Biochemist: The target is a transcriptional regulator from Candidatus Bathyarchaeota, and the sequence may be one domain of it.
Target sequence: MVRRSVLDAVNHELRLIRYRLDDIEKTLNIFTPKPVAVQDTALLQLPDHLRCSYLMVASKGECDAVAVSNQTGRCRAIESNYLNQLSRMGWLLKRREGRRVLFRLAPH
Starting binder, a 93-residue minibinder: GDAFFEQLEELLEENKDNEKAQQFLQDMYELIQFLQKQQQAQQGGGGQQQEDQIDDVLDTMQDELDDFEEDSEEAVQKEFRDFYNDFKSFMRQ

Structure prediction before any mutation:
């Protein structure tokens, strides 16, 4: 005879896990910027070092190379070059405020 | 080439007591080394990609030079501006 109570308990637990996963997925979608899929694919194609600098600007908001360097621990001059490269590629917008050079996310 | 590293070493010695000048010159040294590594990794790549790498480094050097000049003595500014202009001309040939 098959132990139906064990199978029923396992199936019940599996349904609860699925429900919790679906609920988590819905919650993540509410907080995820839109449209994310196309931007995520292009972002994954960036070299890791450029993606790192981009994500620091995304996290901090408009900032300069010093702010990025302080978070990454990488050489400020090289970070400044990465930010200039990202600006040329269209990922960031560059503006000058007096002697400061500032970078912010380019609009989608 | 190597002439720009030799010039940077001379400028570093001439300005050994000026912390801002030391930082600027070390950044120039690092940016030139960085550009050399990028161009070596891009051997066999397209000429546009090499020109873009040069332009990015030159923009970065210009940004640092502009920041340095606002806080520095005119004689030092002229030496560093001349270095940058010579390097830019060499790379744009």
């Amino acid at each position: 005879m098959v132990r139906r109570s064990v199978l029923d308990a396992v199936n019940h637990e599996l349904r609860l896990i699925r429900y919790r996963l679906d609920d988590i997925e819905k919650t993540l979608n509410i907080f995820t910027p839109k449209p994310v899929a196309v931007q995520d694919t292009a972002l994954l194609q960036l070299p890791d070092h450029l993606r790192c600098s981009y994500l620091m600007v995304a996290s901090k908001g408009e900032c300069d190379a010093v702010a990025v360097s302080n978070q990454t621990g990488r050489c400020r001059a090289i970070e400044s070059n990465y930010l200039n490269q990202l600006s040329r590629m269209g990922w960031l917008l560059k503006r000058r405020e007096g002697r400061r050079v500032l970078f912010r996310l380019a609009p989608h | 080439g190597d002439a720009f590293f030799e010039q940077l070493e001379e400028l570093l010695e001439e300005n050994k007591d000026n912390e801002k000048a030391q930082q600027f010159l070390q950044d120039m040294y690092e940016l030139i080394q960085f550009l050399q590594k990028q161009q070596q990794a891009q051997q066999g790549g397209g000429g546009q990609q090499q020109e873009d790498q040069i332009d990015d480094v030159l923009d970065t050097m210009q940004d640092e030079l502009d920041d340095f000049e606002e806080d520095s003595e005119e004689a030092v500014q002229k030496e560093f501006r001349d270095f940058y202009n010579d390097f830019k001309s060499f790379m744009r040939q």
Every structure and every effect on binding discussed here comes from prediction models, not from laboratory tests.

Biochemist: The starting design serves as the first running best. Take D56N. D56 is on the binder's helix 3, where it packs on the target's Q85 and R88, forms a salt bridge with R88, and hydrogen-bonds to N81 through its backbone. What happens when its charge goes?

Structural biologist: Predicted affinity decreases sharply, so D56 stays. N56 still packs on Q85 and hydrogen-bonds to R88, but the salt bridge and the backbone hydrogen bond are gone. Nearby, the binder's D52 loses R88 and F34 loses N81, while D59 picks up a salt bridge with R88. The likely reason is that a neutral amide is a weaker partner than a carboxylate for a positive arginine.

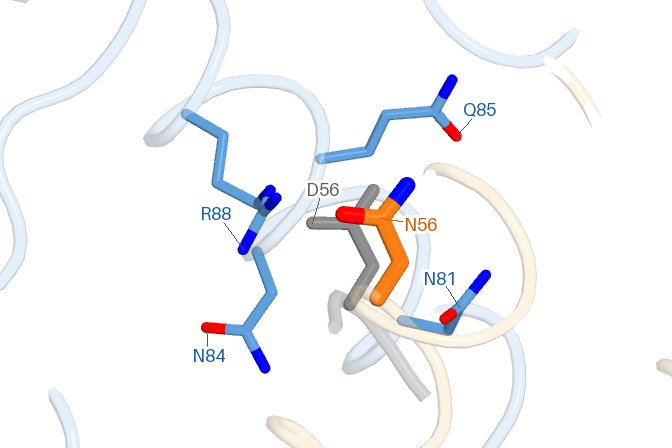
Close-up of D56N, with the old side chain in gray, the new one in orange and the target's N81, N84, Q85 and R88 in blue. Dashes in these pictures mark polar contacts in a single prediction; the text counts only contacts that most of the models share.

Biochemist: Now D63E, also on helix 3. D63 hydrogen-bonds to the target's helix residue N84, forms salt bridges with K94 and R96 on its strands, and packs on V101. The change keeps the charge and adds length.

Structural biologist: The modelled interface deteriorates badly, and the running best is unchanged. E63 keeps N84 and K94 but loses R96 and V101, and F34 loses its packing on N81. Probably the longer side chain can't serve all of these partners from the same position.

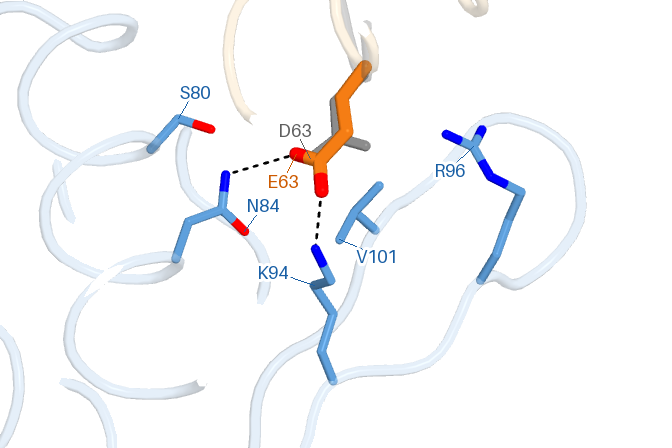
Close-up of D63E, with the target's S80, N84, K94, R96 and V101.

Biochemist: Next is E64T. E64 is on helix 3 and makes a salt bridge with the target's R76. Threonine is shorter and uncharged.

Structural biologist: Binding is predicted to stay about the same, so the change isn't adopted. T64 makes no lasting contact with the target. One inference is that this salt bridge adds little, perhaps because the binder's D27 also pairs with R76.

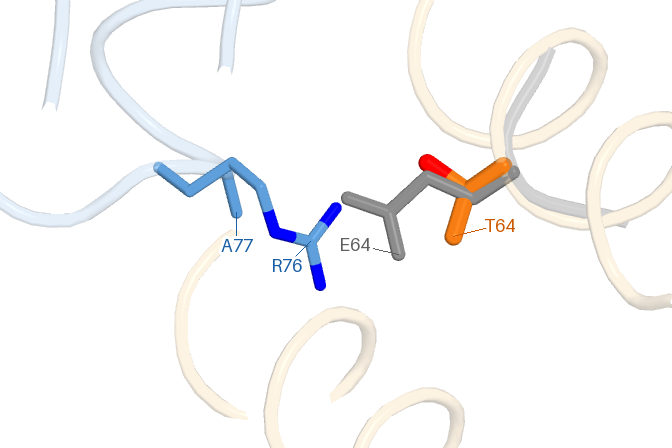
Close-up of E64T, with the target's R76 and A77.

Biochemist: What about D67Q? D67, on helix 3, only grazes the target's loop residue R99. The change removes a negative charge beside a positive residue.

Structural biologist: Even so, this design is predicted to improve binding, and it becomes the running best, so Q67 is carried forward. Q67 makes only light contact with R99 and V101. Those contacts are too slight to explain the gain, so the cause remains open.

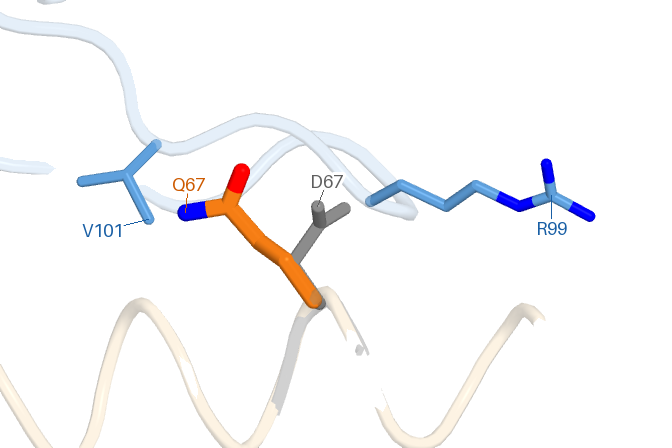
Close-up of D67Q, with the old binder laid onto the new pose and the target's R99 and V101 shown.

Biochemist: With Q67 in place, consider D52N. D52 sits near the start of helix 3, where it packs on the target's R88 and forms a salt bridge with it.

Structural biologist: The predicted effect is close to neutral, and D52 stays. N52 still packs on R88 but no longer forms the salt bridge. D56 also pairs with R88, which may be why the loss is tolerated.

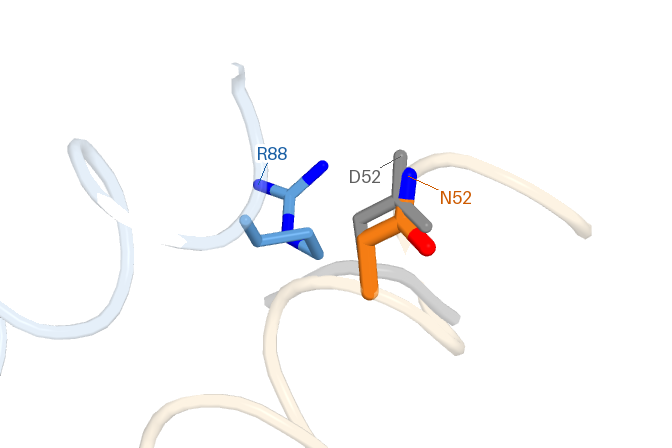
Close-up of D52N, with the target's R88.

Biochemist: D66E is another change that keeps the charge and adds length. D66, on helix 3, forms a salt bridge with the target's strand residue R96.

Structural biologist: Predicted affinity barely moves, and the running best stands. E66 makes the same salt bridge with R96, so one acid seems to do the other's job here.

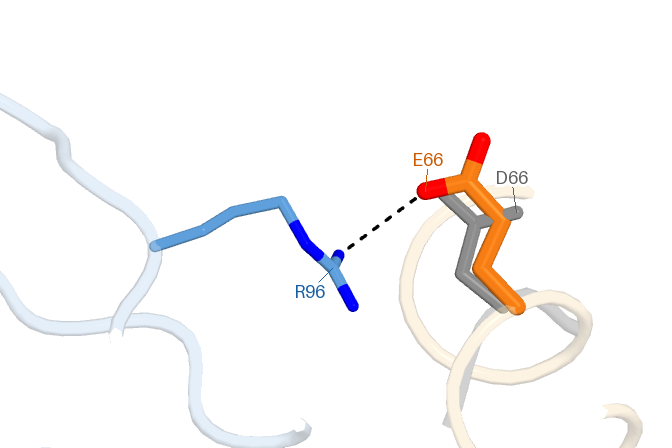
Close-up of D66E, with the target's R96.

Biochemist: Q26R moves to helix 2 of the binder. Q26 has no lasting contact with the target, and arginine would bring length and a positive charge.

Structural biologist: The modelled interface neither improves nor deteriorates noticeably, so Q26 remains. R26 finds no steady partner either, which fits a position outside the contact surface.

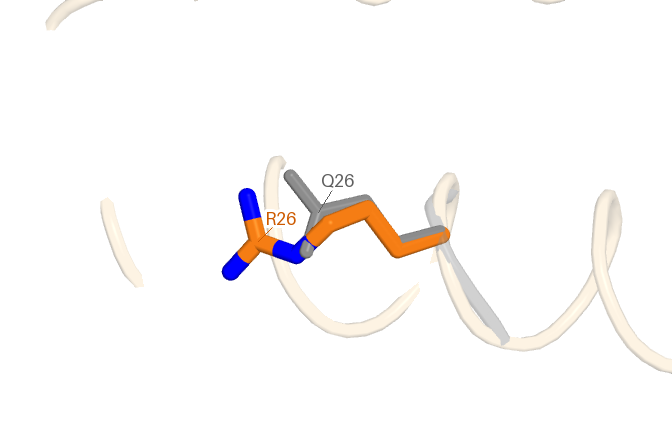
Close-up of Q26R, with the old binder laid onto the new pose and no target residue near enough to be drawn.

Biochemist: K37R is also on helix 2. K37 touches nothing on the target steadily, and the change keeps the positive charge.

Structural biologist: No clear change in binding is predicted, and K37 is kept. R37 just brushes the target's I78, a contact probably too slight to matter.

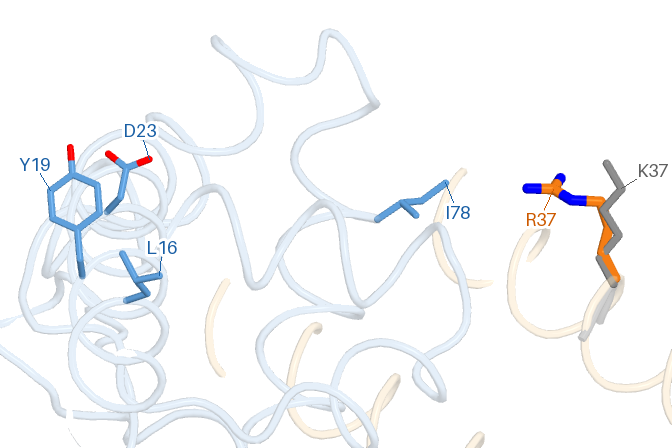
Close-up of K37R, with the target's L16, Y19, D23 and I78.

Biochemist: Then D59E, back on helix 3. D59 makes only marginal contact with the target's N84. Glutamate has the same charge and a longer reach.

Structural biologist: Predicted affinity increases, and this design becomes the running best, now carrying both Q67 and E59. E59 packs on N84 and forms a salt bridge with K94, while E30 on helix 2 packs on C75. The extra length probably lets the acid reach the lysine.

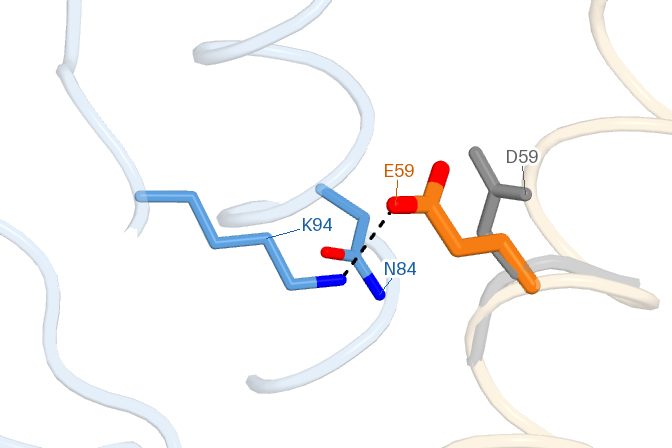
Close-up of D59E, with the target's N84 and K94.

Biochemist: Position 64 comes up again, this time as E64R. In the running best, E64 forms a salt bridge with the target's R76, and the change reverses its charge.

Structural biologist: The predicted effect is strongly negative, and E64 stays. The model no longer places the binder with any confidence, so no new contacts can be read. Since uncharged threonine was tolerated here, the trouble is more likely repulsion between two arginines than the loss of one salt bridge.

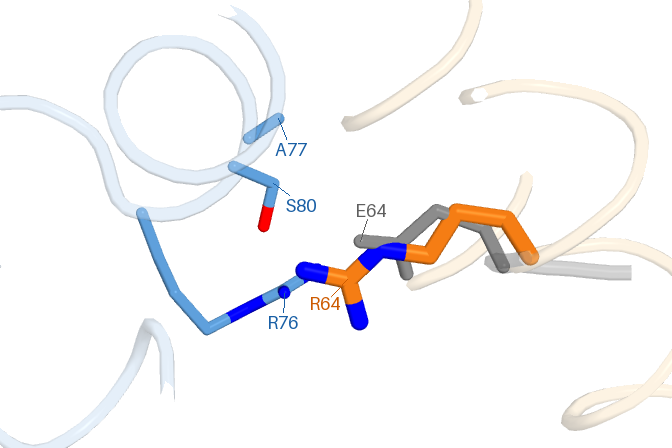
Close-up of E64R, with the variant laid onto the earlier design's pose and the target's R76, A77 and S80 shown.

Biochemist: E51Q, near the start of helix 3, swaps an acid for its neutral counterpart. E51 has no steady contact with the target.

Structural biologist: Binding is predicted to hold level, and the running best is unchanged. Q51 makes no lasting contact either, so the result is unsurprising.

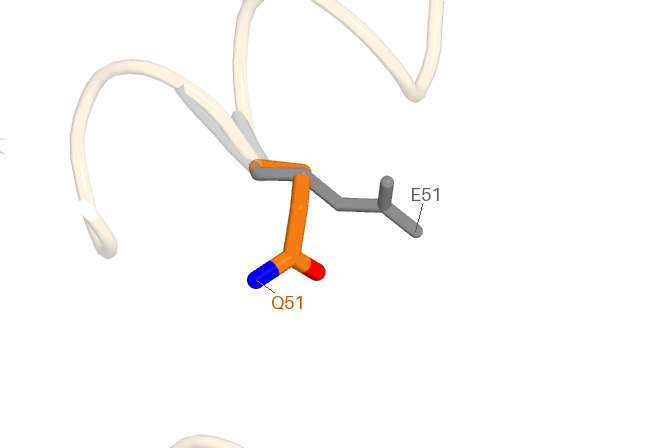
Close-up of E51Q, with no target residue near enough to be drawn.

Biochemist: Now a greasy position, with L31F. L31 is on helix 2 and packs on the target's helix residue A77. Phenylalanine is larger and aromatic.

Structural biologist: Binding is predicted to be heavily impaired, and L31 is retained. The predicted placement of the binder becomes unreliable, so F31's contacts can't be read. The bulkier ring may simply not fit against A77.

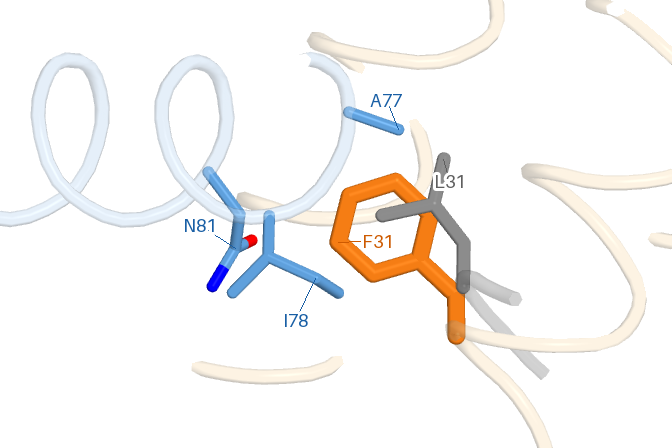
Close-up of L31F, with the variant laid onto the earlier design's pose and the target's A77, I78 and N81 shown.

Biochemist: D52N returns, now in a running best that has E59 as well as Q67. D52 again packs on the target's R88 and pairs with its charge.

Structural biologist: The answer is the same as before: predicted affinity is essentially level, and D52 stays. N52 keeps the packing and loses the salt bridge, while D56 still offers R88 a negative partner.

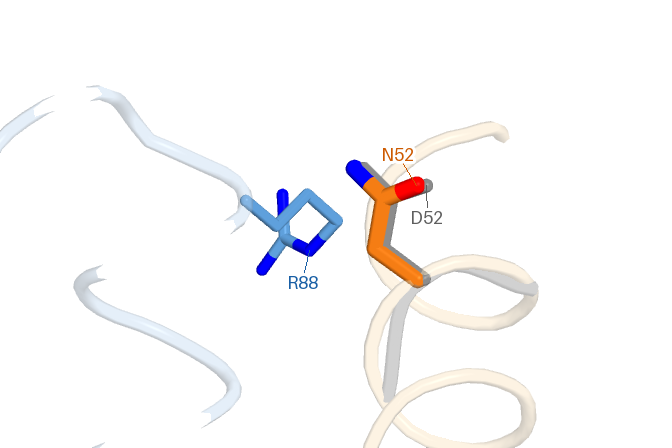
Close-up of D52N in the later running best, with the target's R88.

Biochemist: F34H exchanges one ring for a more polar one. F34, on helix 2, packs on the target's I78 and Y82.

Structural biologist: There is little predicted difference, so F34 remains. H34 keeps both packing contacts and adds a hydrogen bond to N81. That gain may be offset by histidine being less greasy than phenylalanine.

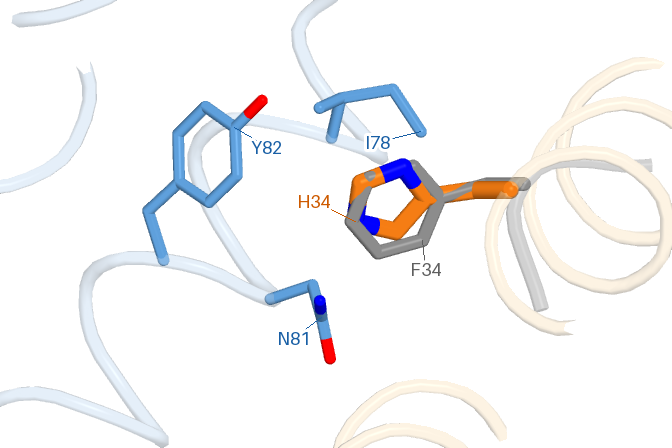
Close-up of F34H, with the target's I78, N81 and Y82.

Biochemist: D66S revisits position 66. In the current running best, D66 only skims the target's R96, and serine is small and uncharged.

Structural biologist: The modelled interface holds steady, with no case for replacing D66. The backbone of S66 hydrogen-bonds to R99. With so little contact at R96 beforehand, there was probably little to lose.

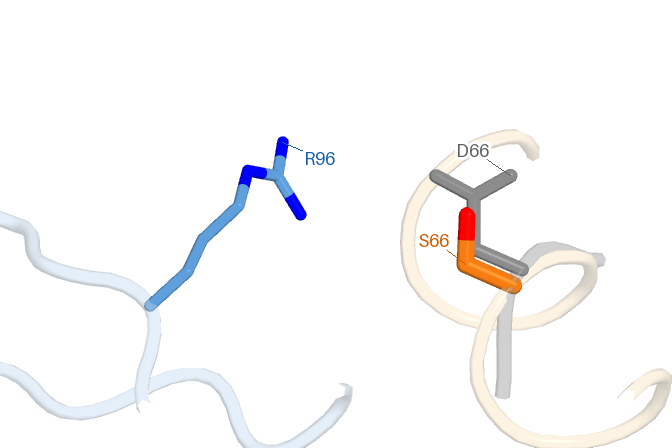
Close-up of D66S, with the target's R96.

Biochemist: L31M tries a flexible, unbranched side chain where L31 packs on the target's A77.

Structural biologist: Predicted affinity drops steeply, and L31 stays. M31 itself packs on more of the target: A77, I78 and N81. Elsewhere, though, E30 loses C75, D56 loses its packing on R88, and V57 loses its backbone hydrogen bond to N81. The longer side chain may be accommodated only at the expense of its neighbors.

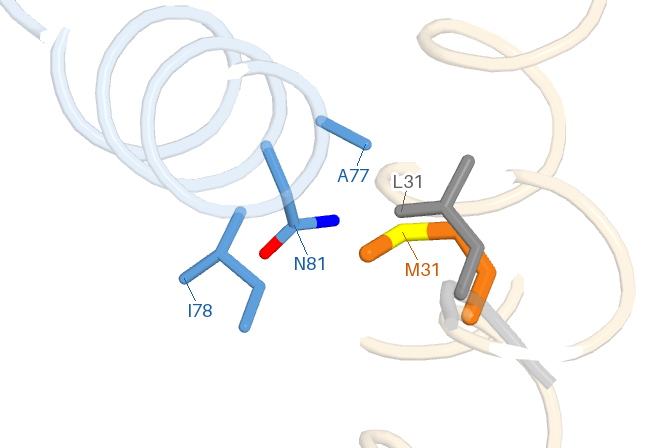
Close-up of L31M, with the target's A77, I78 and N81.

Biochemist: And D63L? D63 still hydrogen-bonds to the target's N84, forms salt bridges with K94 and R96, and packs on V101. Leucine is greasy and uncharged.

Structural biologist: The predicted effect is severely negative, and D63 is kept. The model gives no dependable placement, so L63's contacts are unknown. A likely reason is that leucine can't pair with the lysine or the arginine.

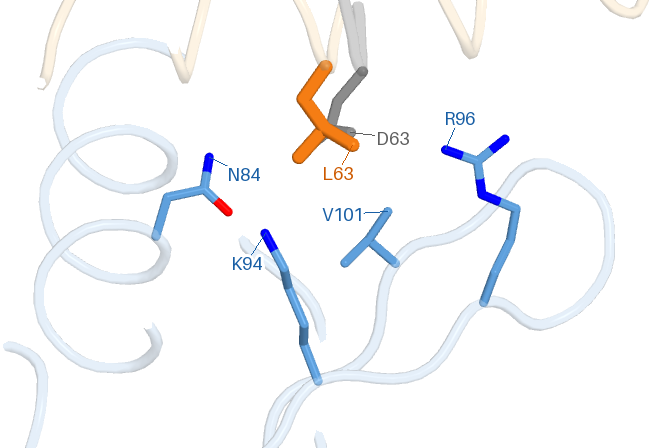
Close-up of D63L, with the target's N84, K94, R96 and V101.

Biochemist: So which design ends up best?

Structural biologist: The one carrying D67Q+D59E, predicted to bind better than the starting design.
Best design: GDAFFEQLEELLEENKDNEKAQQFLQDMYELIQFLQKQQQAQQGGGGQQQEDQIDDVLETMQDELDQFEEDSEEAVQKEFRDFYNDFKSFMRQ

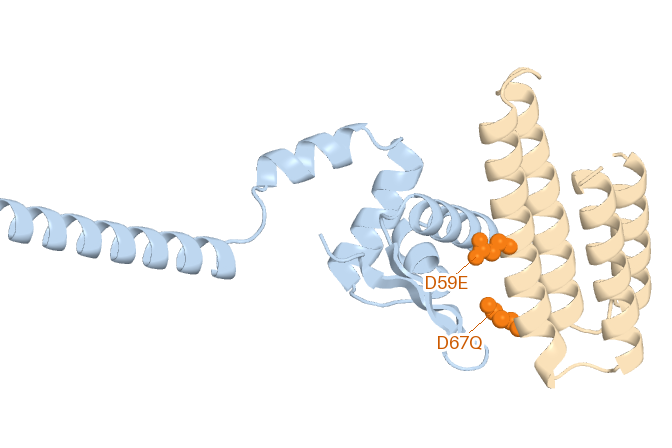
The whole final complex, with the target in pale blue, the binder in pale orange and the side chains that differ from the start as orange spheres.

Biochemist: What does this target want from a binder?

Structural biologist: Its contact surface is rich in positive charge, with R76, R88, K94, R96 and R99, so the predictions favor an acidic helix 3. Two positions there look strict. Position 63 needs aspartate, since both glutamate and leucine are predicted to be much worse. Position 56 also favors aspartate over asparagine. At 59, the longer glutamate is preferred, apparently because it reaches K94.

Other acids are more replaceable. Positions 52 and 66 tolerate neutral side chains, and 64 accepts threonine but not arginine, so avoid placing a positive charge opposite R76. Glutamine at 67 is favored for reasons the contacts don't reveal.

On helix 2, position 31 wants leucine against A77, as both phenylalanine and methionine are predicted to cost a great deal. Position 34 suits a ring against I78 and Y82, either phenylalanine or histidine. Changes at 26, 37 and 51, which lie away from steady contact, are predicted to do little.